Student: The target is a DUF1934 domain-containing protein from Halobacteroidaceae, possibly just one domain of it. Its sequence is: MTKEVSIKITGKQKNGTEETEINNHTKGKFYNKQGTYYLRYQEEAKGLKGVNTTLKIEDNQVTLIRQGKVRTIQEFMPQTKTKFDYKTPYGRLELEIEVEILNVNIGSRAGEINLKYQLYDKQGLIGTNWLNIVYKEE

The starting design is a helical minibinder of 63 residues: SSSEEKEKMVARLVIKILVGYLDLGGGVDVMEKLLDELKKIADDEEQKEIVKWLEKLIEELKE

Modelled complex:
């Protein structure tokens, strides 16, 4: 059964000495398909408007899927480095994810995903990202 | 630095800008700072086209 939810997204990024934080509120859908939970919403930042984001939530893995003018699949698995790429007009950029913290708390009417991870390229560490997503049934 | 080392620096800056775009959906101030750094070292046609593309991407985030 699909539920209409409100979603609060807090992101933090540290790249060397540069830090940034973003807070977004949006609406989306939460559903269960054969024991896997999904949280789906449209990005509302002006430059990303029209991009659909789906979080596929499993016992020990979260997969972030973006579709539209941004098309990526990012797998977050504890104790496992995973790779993803980002297609540009000038080629494919390959990155690696190393998860430091993945906490998932799925309740009947609300839930929270808390994620801390590092991103690497061929030259080494790019930065550290925090992502906190809270949804609540409307 | 050498041509190969400069290409690596360009690629790394491009990746840092894109990471801000992908994960935060609009770390515009940081992206602009990184773009300014990229402009200082981008000197061939391909690198300059990448700069133009990133400028457009950042402008879309400001809209």
């Amino acid at each position: 059964m699909t539920k209409e939810v409100s979603i609060k997204i807090t992101g933090k990024q540290k790249n060397g000495t540069e830090e940034t934080e973003i807070n977004n509120h949006t609406k989306g859908k939460f559903y269960n398909k054969q024991g896997t939970y999904y949280l789906r919403y449209q990005e509302e930042a002006k430059g990303l408007k029209g991009v659909n984001t789906t979080l596929k939530i499993e016992d020990n893995q979260v997969t972030l899927i973006r579709q539209g003018k941004v098309r990526t699949i990012q797998e977050f698995m504890p104790q496992t480095k995973t790779k993803f790429d980002y297609k540009t007009p000038y080629g494919r950029l390959e990155l690696e994810i190393e998860v430091e913290i993945l906490n998932v708390n799925i309740g009947s009417r609300a839930g929270e995903i808390n994620l801390k991870y590092q991103l690497y390229d061929k030259q080494g560490l790019i930065g550290t990202n925090w992502l906190n997503i809270v949804y609540k049934e409307e | 630095s050498s041509s190969e080392e400069k290409e690596k620096m360009v690629a790394r800056l491009v990746i840092k800008i894109l990471v801000g775009y992908l994960d935060l959906g609009g770390g515009v101030d940081v992206m602009e700072k990184l773009l300014d750094e990229l402009k200082k070292i981008a000197d061939d046609e391909e690198q300059k086209e990448i700069v133009k593309w990133l400028e457009k991407l950042i402008e879309e985030l400001k809209e």

What does the site look like?

Tutor: It consists mostly of strands, bordered by loops. Greasy and aromatic target residues such as F84, Y86, L93, Y117, L119 and I126 lie among polar ones such as Q13, R66, Q74 and D121. The binder's first helix makes most of the contacts, while its third reaches the target's loops at G47 and Y90. Every structure here, and every gain, loss or tie, is a computed estimate rather than a measurement.

Student: Call the best design so far the template. Is the binder mutation G27N predicted to strengthen or weaken binding?

Tutor: Neither; predicted binding stays about the same. G27, in a loop, only grazes the target's T20, whereas asparagine rests against T20 and I22. Meanwhile the binder's W53 loses touch with the target's Y90, so gains and losses may cancel. The template stays.

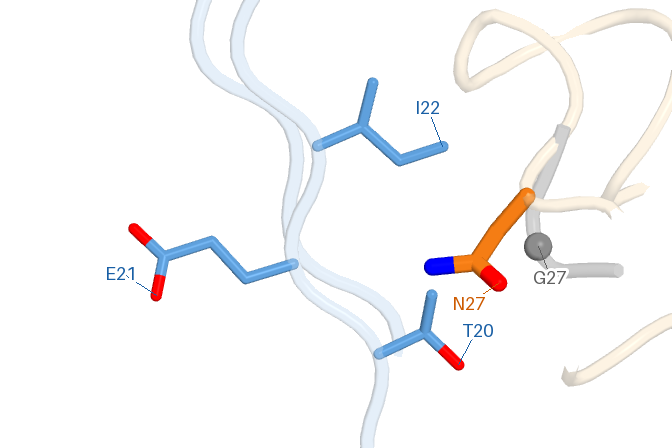
G27N near the target's T20, E21 and I22, with the old side chain gray, the new one orange and target residues blue. The close-ups each come from a single predicted structure, whose polar contacts are dashed; the text follows the consensus of the predictions, so the two can differ.

Student: Does R12M with I15M represent an improvement?

Tutor: No, a predicted regression. In the first helix, R12 forms a salt bridge with the target's D121 and a hydrogen bond to the backbone of L125, while I15 nestles against L93, D121 and I126. The mutant has no reliable modelled placement. Methionine cannot reproduce arginine's polar bonds, but either mutation could be responsible.

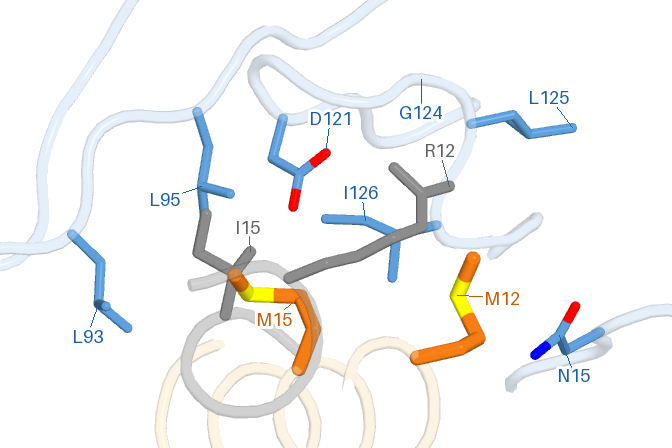
R12M and I15M near the target's L93, D121, L125 and I126.

Student: How does R12V with W53F stack up against the template?

Tutor: Behind it in the prediction, again without a dependable position on the target. Valine is short and cannot hydrogen-bond through its side chain. Phenylalanine shrinks the third-helix ring that lies against the target's T88, P89 and Y90. This mutant alone cannot separate those effects.

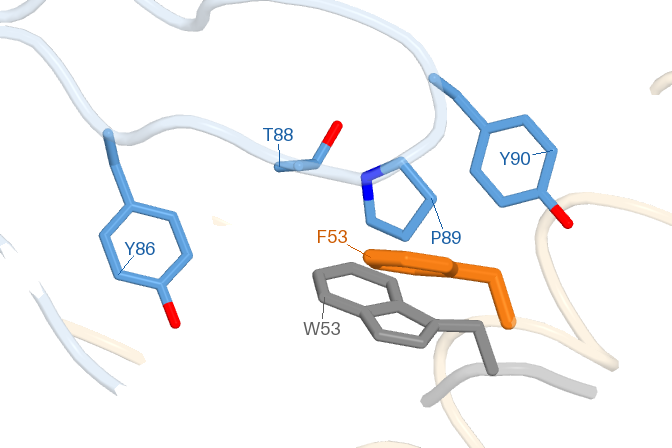
W53F laid onto the earlier design's pose, near the target's T88, P89 and Y90.

Student: Should V14Y with D23L strengthen or weaken binding?

Tutor: Neither; it is predicted to hold about steady. Both sit in the first helix. V14 has no lasting target contact, while tyrosine reaches the target's T88 and hydrogen-bonds to it. D23 hydrogen-bonds to the target's Y117 and N129; leucine instead leans on Q74, Y117 and L119. That pocket seems to tolerate a greasy side chain, though the tyrosine could be masking a cost. Neither mutation is kept.

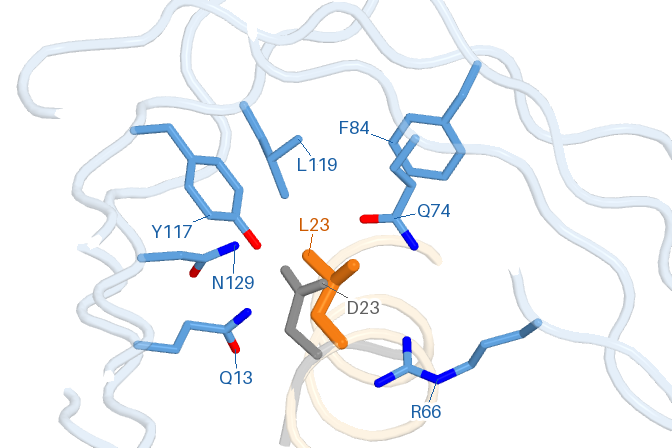
D23L among the target's Q74, Y117, L119 and N129.

Student: Is V14N an improvement?

Tutor: No, predicted binding falls, and the binder's placement becomes uncertain. V14 has no steady contact to lose, so the interface does not explain this. Asparagine may suit the helix or the binder's own packing less well.

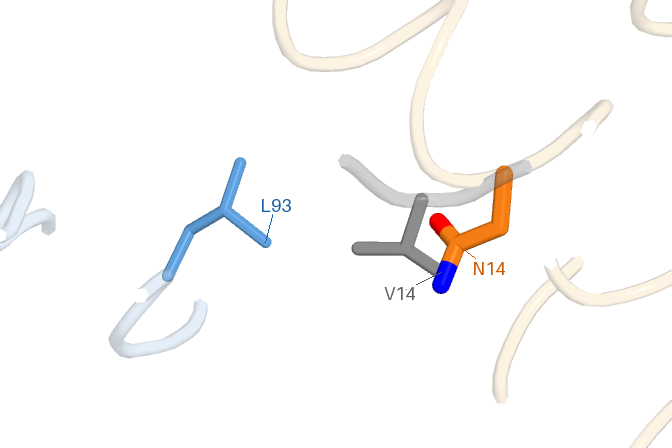
V14N near the target's L93.

Student: Where does K8L with R12L stand against the template?

Tutor: Behind it, with no trustworthy modelled complex. K8, in the first helix, touches the target's Q123 and makes a backbone hydrogen bond with it, and R12 pairs with D121. Two leucines may be a poor match for this polar edge, though their separate effects are unknown.

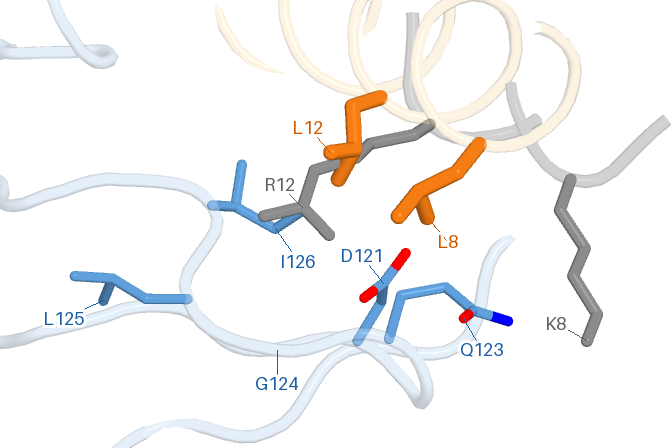
K8L and R12L near the target's D121, Q123 and L125.

Student: Is R12H with W53F predicted to strengthen or weaken binding?

Tutor: To strengthen it, and this mutant becomes the template. Histidine replaces the salt bridge to the target's D121 with a hydrogen bond, keeps the bond to the L125 backbone, and fits against Q123, G124 and I126. F53 retains only the contact with the target's Y90.

The earlier R12V mutant also carries F53, so histidine is clearly preferred to valine, plausibly because it combines polar bonding with a flat packing surface. Which mutation supplies the gain over the starting design remains open.

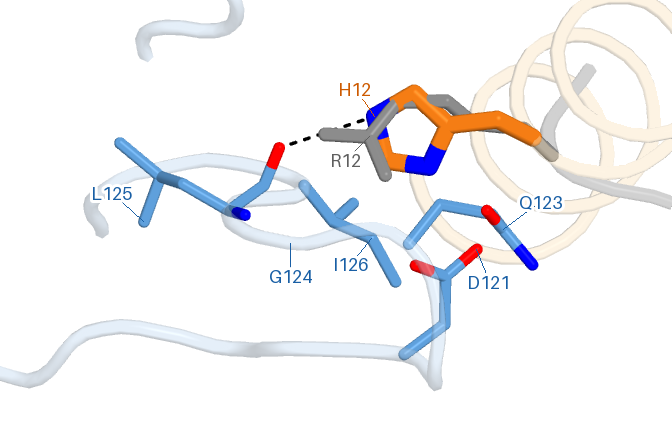
R12H beside the target's D121, Q123, G124, L125 and I126.

Student: Does L18W with L61I improve on this template?

Tutor: No, it is a computed step back. At first-helix position 18, tryptophan extends leucine's contact with the target's L93 to Y86 and T88. But in the third helix, I61 loses leucine's backbone hydrogen bond to the target's K46, and the binder's D23 loses its bond to Y117. The larger ring may disturb its neighbours, or the branched isoleucine may fit poorly.

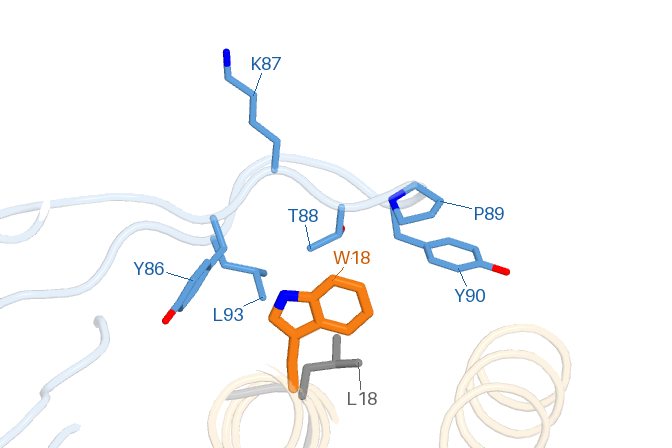
L18W near the target's Y86, T88 and L93.

Student: How does L22D compare?

Tutor: It is predicted to fall far behind. L22, in the first helix, rests on the target's T88, and with aspartate no convincing complex emerges. The likely cost is placing a charge where a greasy side chain is sheltered from water.

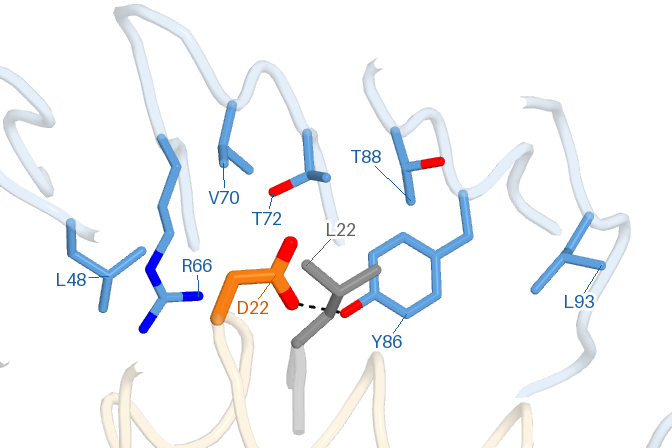
L22D among the target's R66, V70, Y86, T88 and L93.

Student: Would K33R with F53L strengthen or weaken binding?

Tutor: Neither, by the prediction, so the template stands. In the second helix, arginine preserves lysine's salt bridge with the target's E18. L53 loses the ring's contact with the target's Y90, while the binder's L22 picks up V70 and Y86. The Y90 contact appears dispensable in this setting.

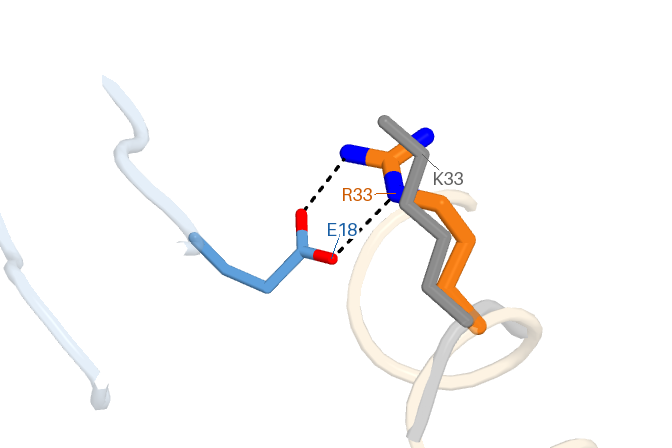
K33R beside the target's E18.

Student: Is L57I with K62R an improvement?

Tutor: No; predicted binding is neither better nor worse. Isoleucine in the third helix meets the target's Y90 as leucine does, and arginine in the tail skims K46 as lysine does. These conservative swaps change little and are not carried forward.

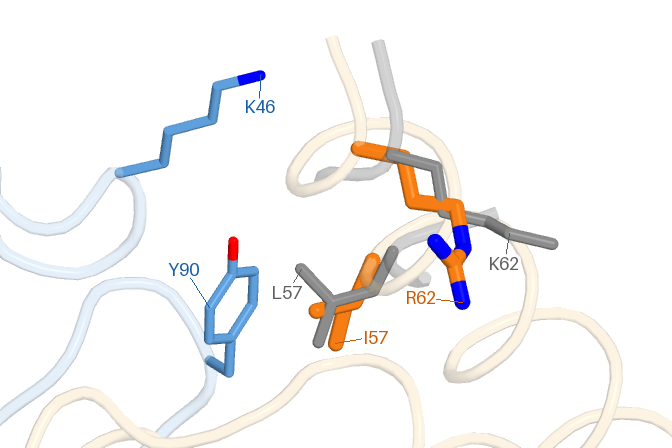
L57I and K62R near the target's Y90 and K46.

Student: How does K16A with D23M stack up?

Tutor: Ahead in the prediction, making it the new template. K16, in the first helix, lies against the target's I126. With alanine, in a shifted pose, that position touches N15 and forms a backbone hydrogen bond with Q13. Methionine gives up aspartate's hydrogen bonds to the target's Y86, Y117 and N129, but fits among Q74, F84, I97, Y117 and L119, with backbone bonds to R66 and Q74. The binder's H12 loses its bond to D121.

A long, flexible side chain plausibly suits that largely greasy pocket. Still, leucine there gives a tie when paired with V14Y, and neither of the present mutations is tested alone.

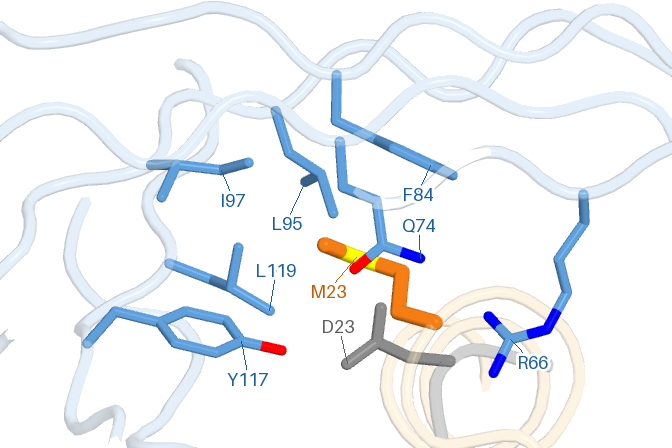
D23M among the target's Q74, F84, I97, Y117 and L119.

Student: Is G20S predicted to strengthen or weaken binding?

Tutor: To strengthen it, so serine joins the template. Glycine just brushes the target's Q13, and serine just brushes Q13 and I22. Elsewhere, the binder's L24 trades the target's G11 and K12 for N129, and V30 moves from T20 to I22. These changes offer no clear explanation; serine may steady the first helix by being less flexible than glycine.

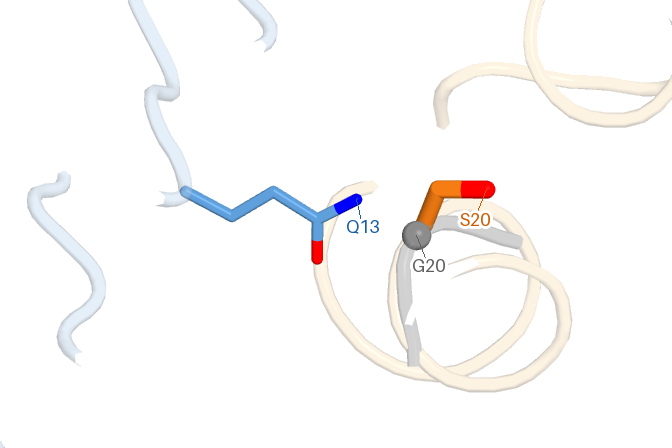
G20S beside the target's Q13.

Student: Does L18V with E63Q represent an improvement?

Tutor: No, a large predicted regression. V18 keeps leucine's contact with the target's L93 and adds Y86. At the binder's end, E63 scarcely meets the target's K69, while glutamine makes a backbone bond with K46. However, the pose shifts, costing the binder's A16 and M23 their backbone bonds to Q13 and R66. The shorter, branched valine may reseat the helix, but the lost terminal charge could also matter.

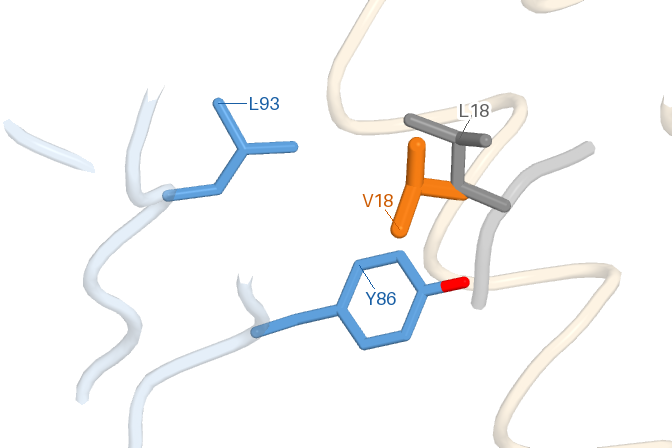
L18V near the target's Y86 and L93.

Student: Where does G25Q stand?

Tutor: Far behind in predicted binding, with no reliable placement. G25 sits in the loop after the first helix, lightly touching the target's I22, N24, E43, A45, L48 and R66. There may be no room for a side chain, or the turn may need a backbone shape that glycine adopts most easily.

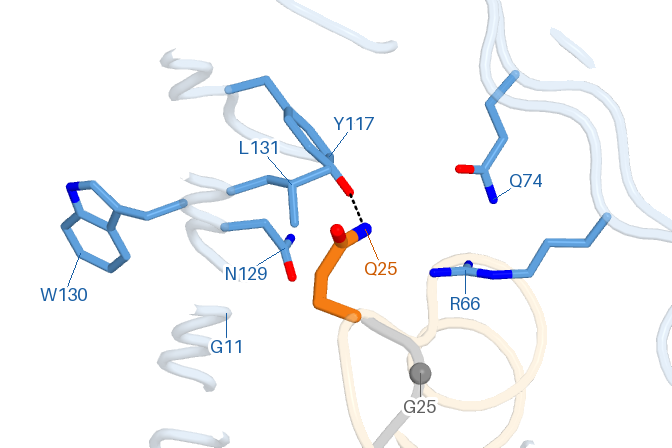
G25Q near the target's R66, Q74, Y117 and N129.

Student: Should K56E strengthen or weaken binding?

Tutor: Neither; the estimate hardly moves, and the template stays. Neither side chain makes steady target contact from this third-helix position, which probably explains why reversing the charge matters so little.

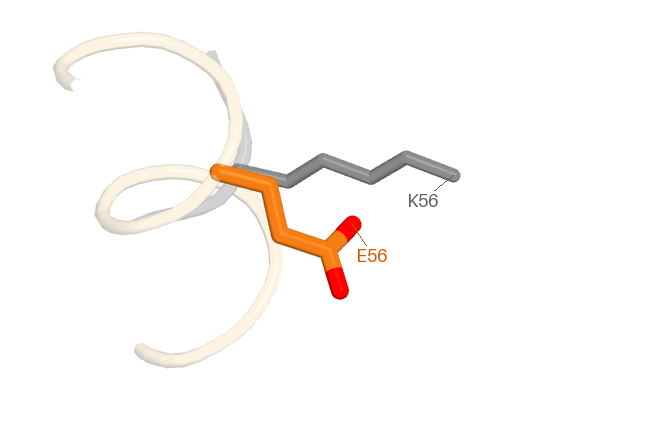
K56E, with no target residue close enough to be drawn.

Student: Is G25Q with I50L an improvement?

Tutor: No, a steep predicted decline. Position 50, in the third helix, has no steady target contact before or after. Of glycine's neighbours, Q25 keeps only a faint touch with the target's I22. The pose shifts, and the binder's M23 loses its bond to Q74 and its contact with I97. Since G25Q alone does similar harm, it is the likely cause.

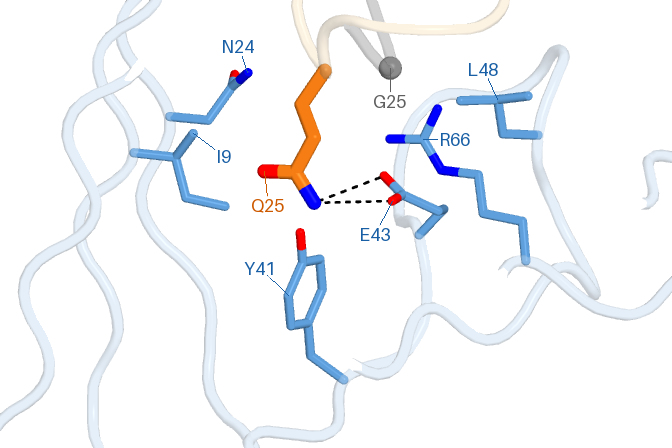
G25Q near the target's N24, E43, L48 and R66.

Student: How does G25Q with E49K stack up?

Tutor: Far behind in the prediction, and its position on the target is unresolved. E49, in the third helix, has no steady target contact in the template. Reversing its charge does not rescue the mutant, which again points to the loss of glycine.

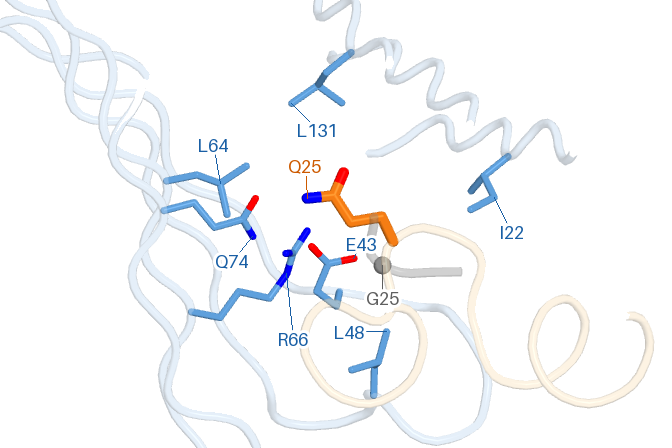
G25Q laid onto the earlier design's pose, near the target's I22, E43, L48 and R66.

Student: On the current template, is L22D predicted to strengthen or weaken binding?

Tutor: To weaken it. L22 now lies against the target's F84 and Y86, with a backbone bond to R66. In a different pose, aspartate keeps that bond and hydrogen-bonds to Y86, but loses F84. A new polar bond apparently cannot repay the loss of greasy packing, consistent with the earlier L22D mutant.

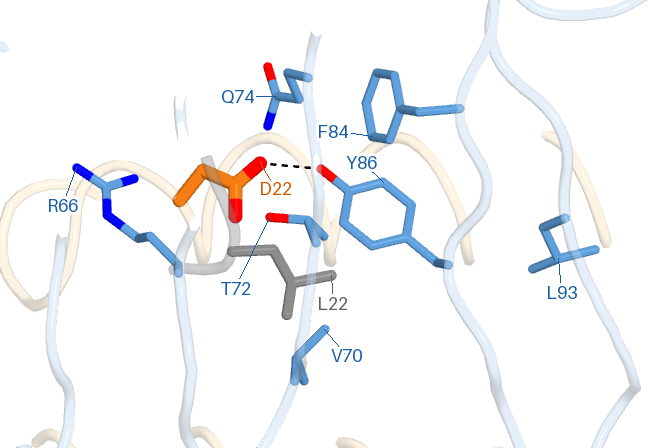
L22D among the target's R66, F84 and Y86.

Student: Which design is best overall?

Tutor: The template carrying R12H, K16A, G20S, D23M and W53F. It is predicted to bind far better than the starting design, with a confidently modelled interface. Its sequence is: SSSEEKEKMVAHLVIAILVSYLMLGGGVDVMEKLLDELKKIADDEEQKEIVKFLEKLIEELKE

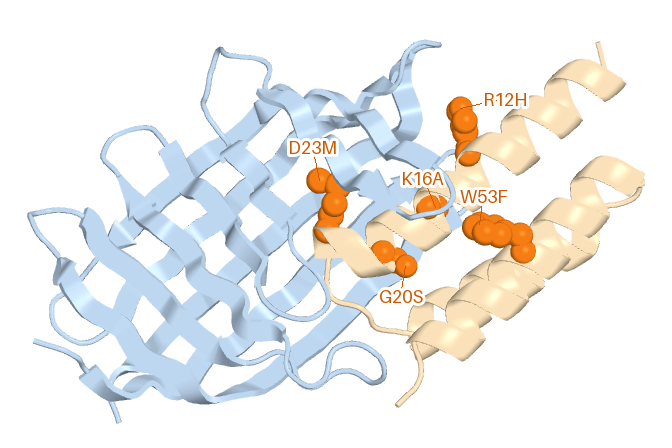
The final complex, with the target pale blue, the binder pale orange and the side chains that differ from the start as orange spheres.

Student: So what does this target want from a binder?

Tutor: The predictions favor a first helix that lays greasy side chains across the strands. The binder's L22 meets the target's F84 and Y86, and M23 reaches F84, I97, Y117 and L119, both backed by backbone bonds to R66. Around them, the binder's I15, L18, V19 and L24 cover the target's I126, L93, L119 and I22 respectively, while Y21 bonds to the backbone of G47.

On the binder, they also favor histidine at 12, although its final contact is with I126 rather than D121, along with serine at 20 and glycine at 25. Alanine at 16 and methionine at 23 are supported only as a pair. Positions 33, 53, 56, 57 and 62 seem tolerant of the swaps tried.

They argue against aspartate at 22, glutamine at 25 and asparagine at 14. Purely greasy residues at 12, and larger or smaller replacements for L18, also fare poorly, though only alongside other mutations. Extra contacts are not enough in these models if they unseat the first helix.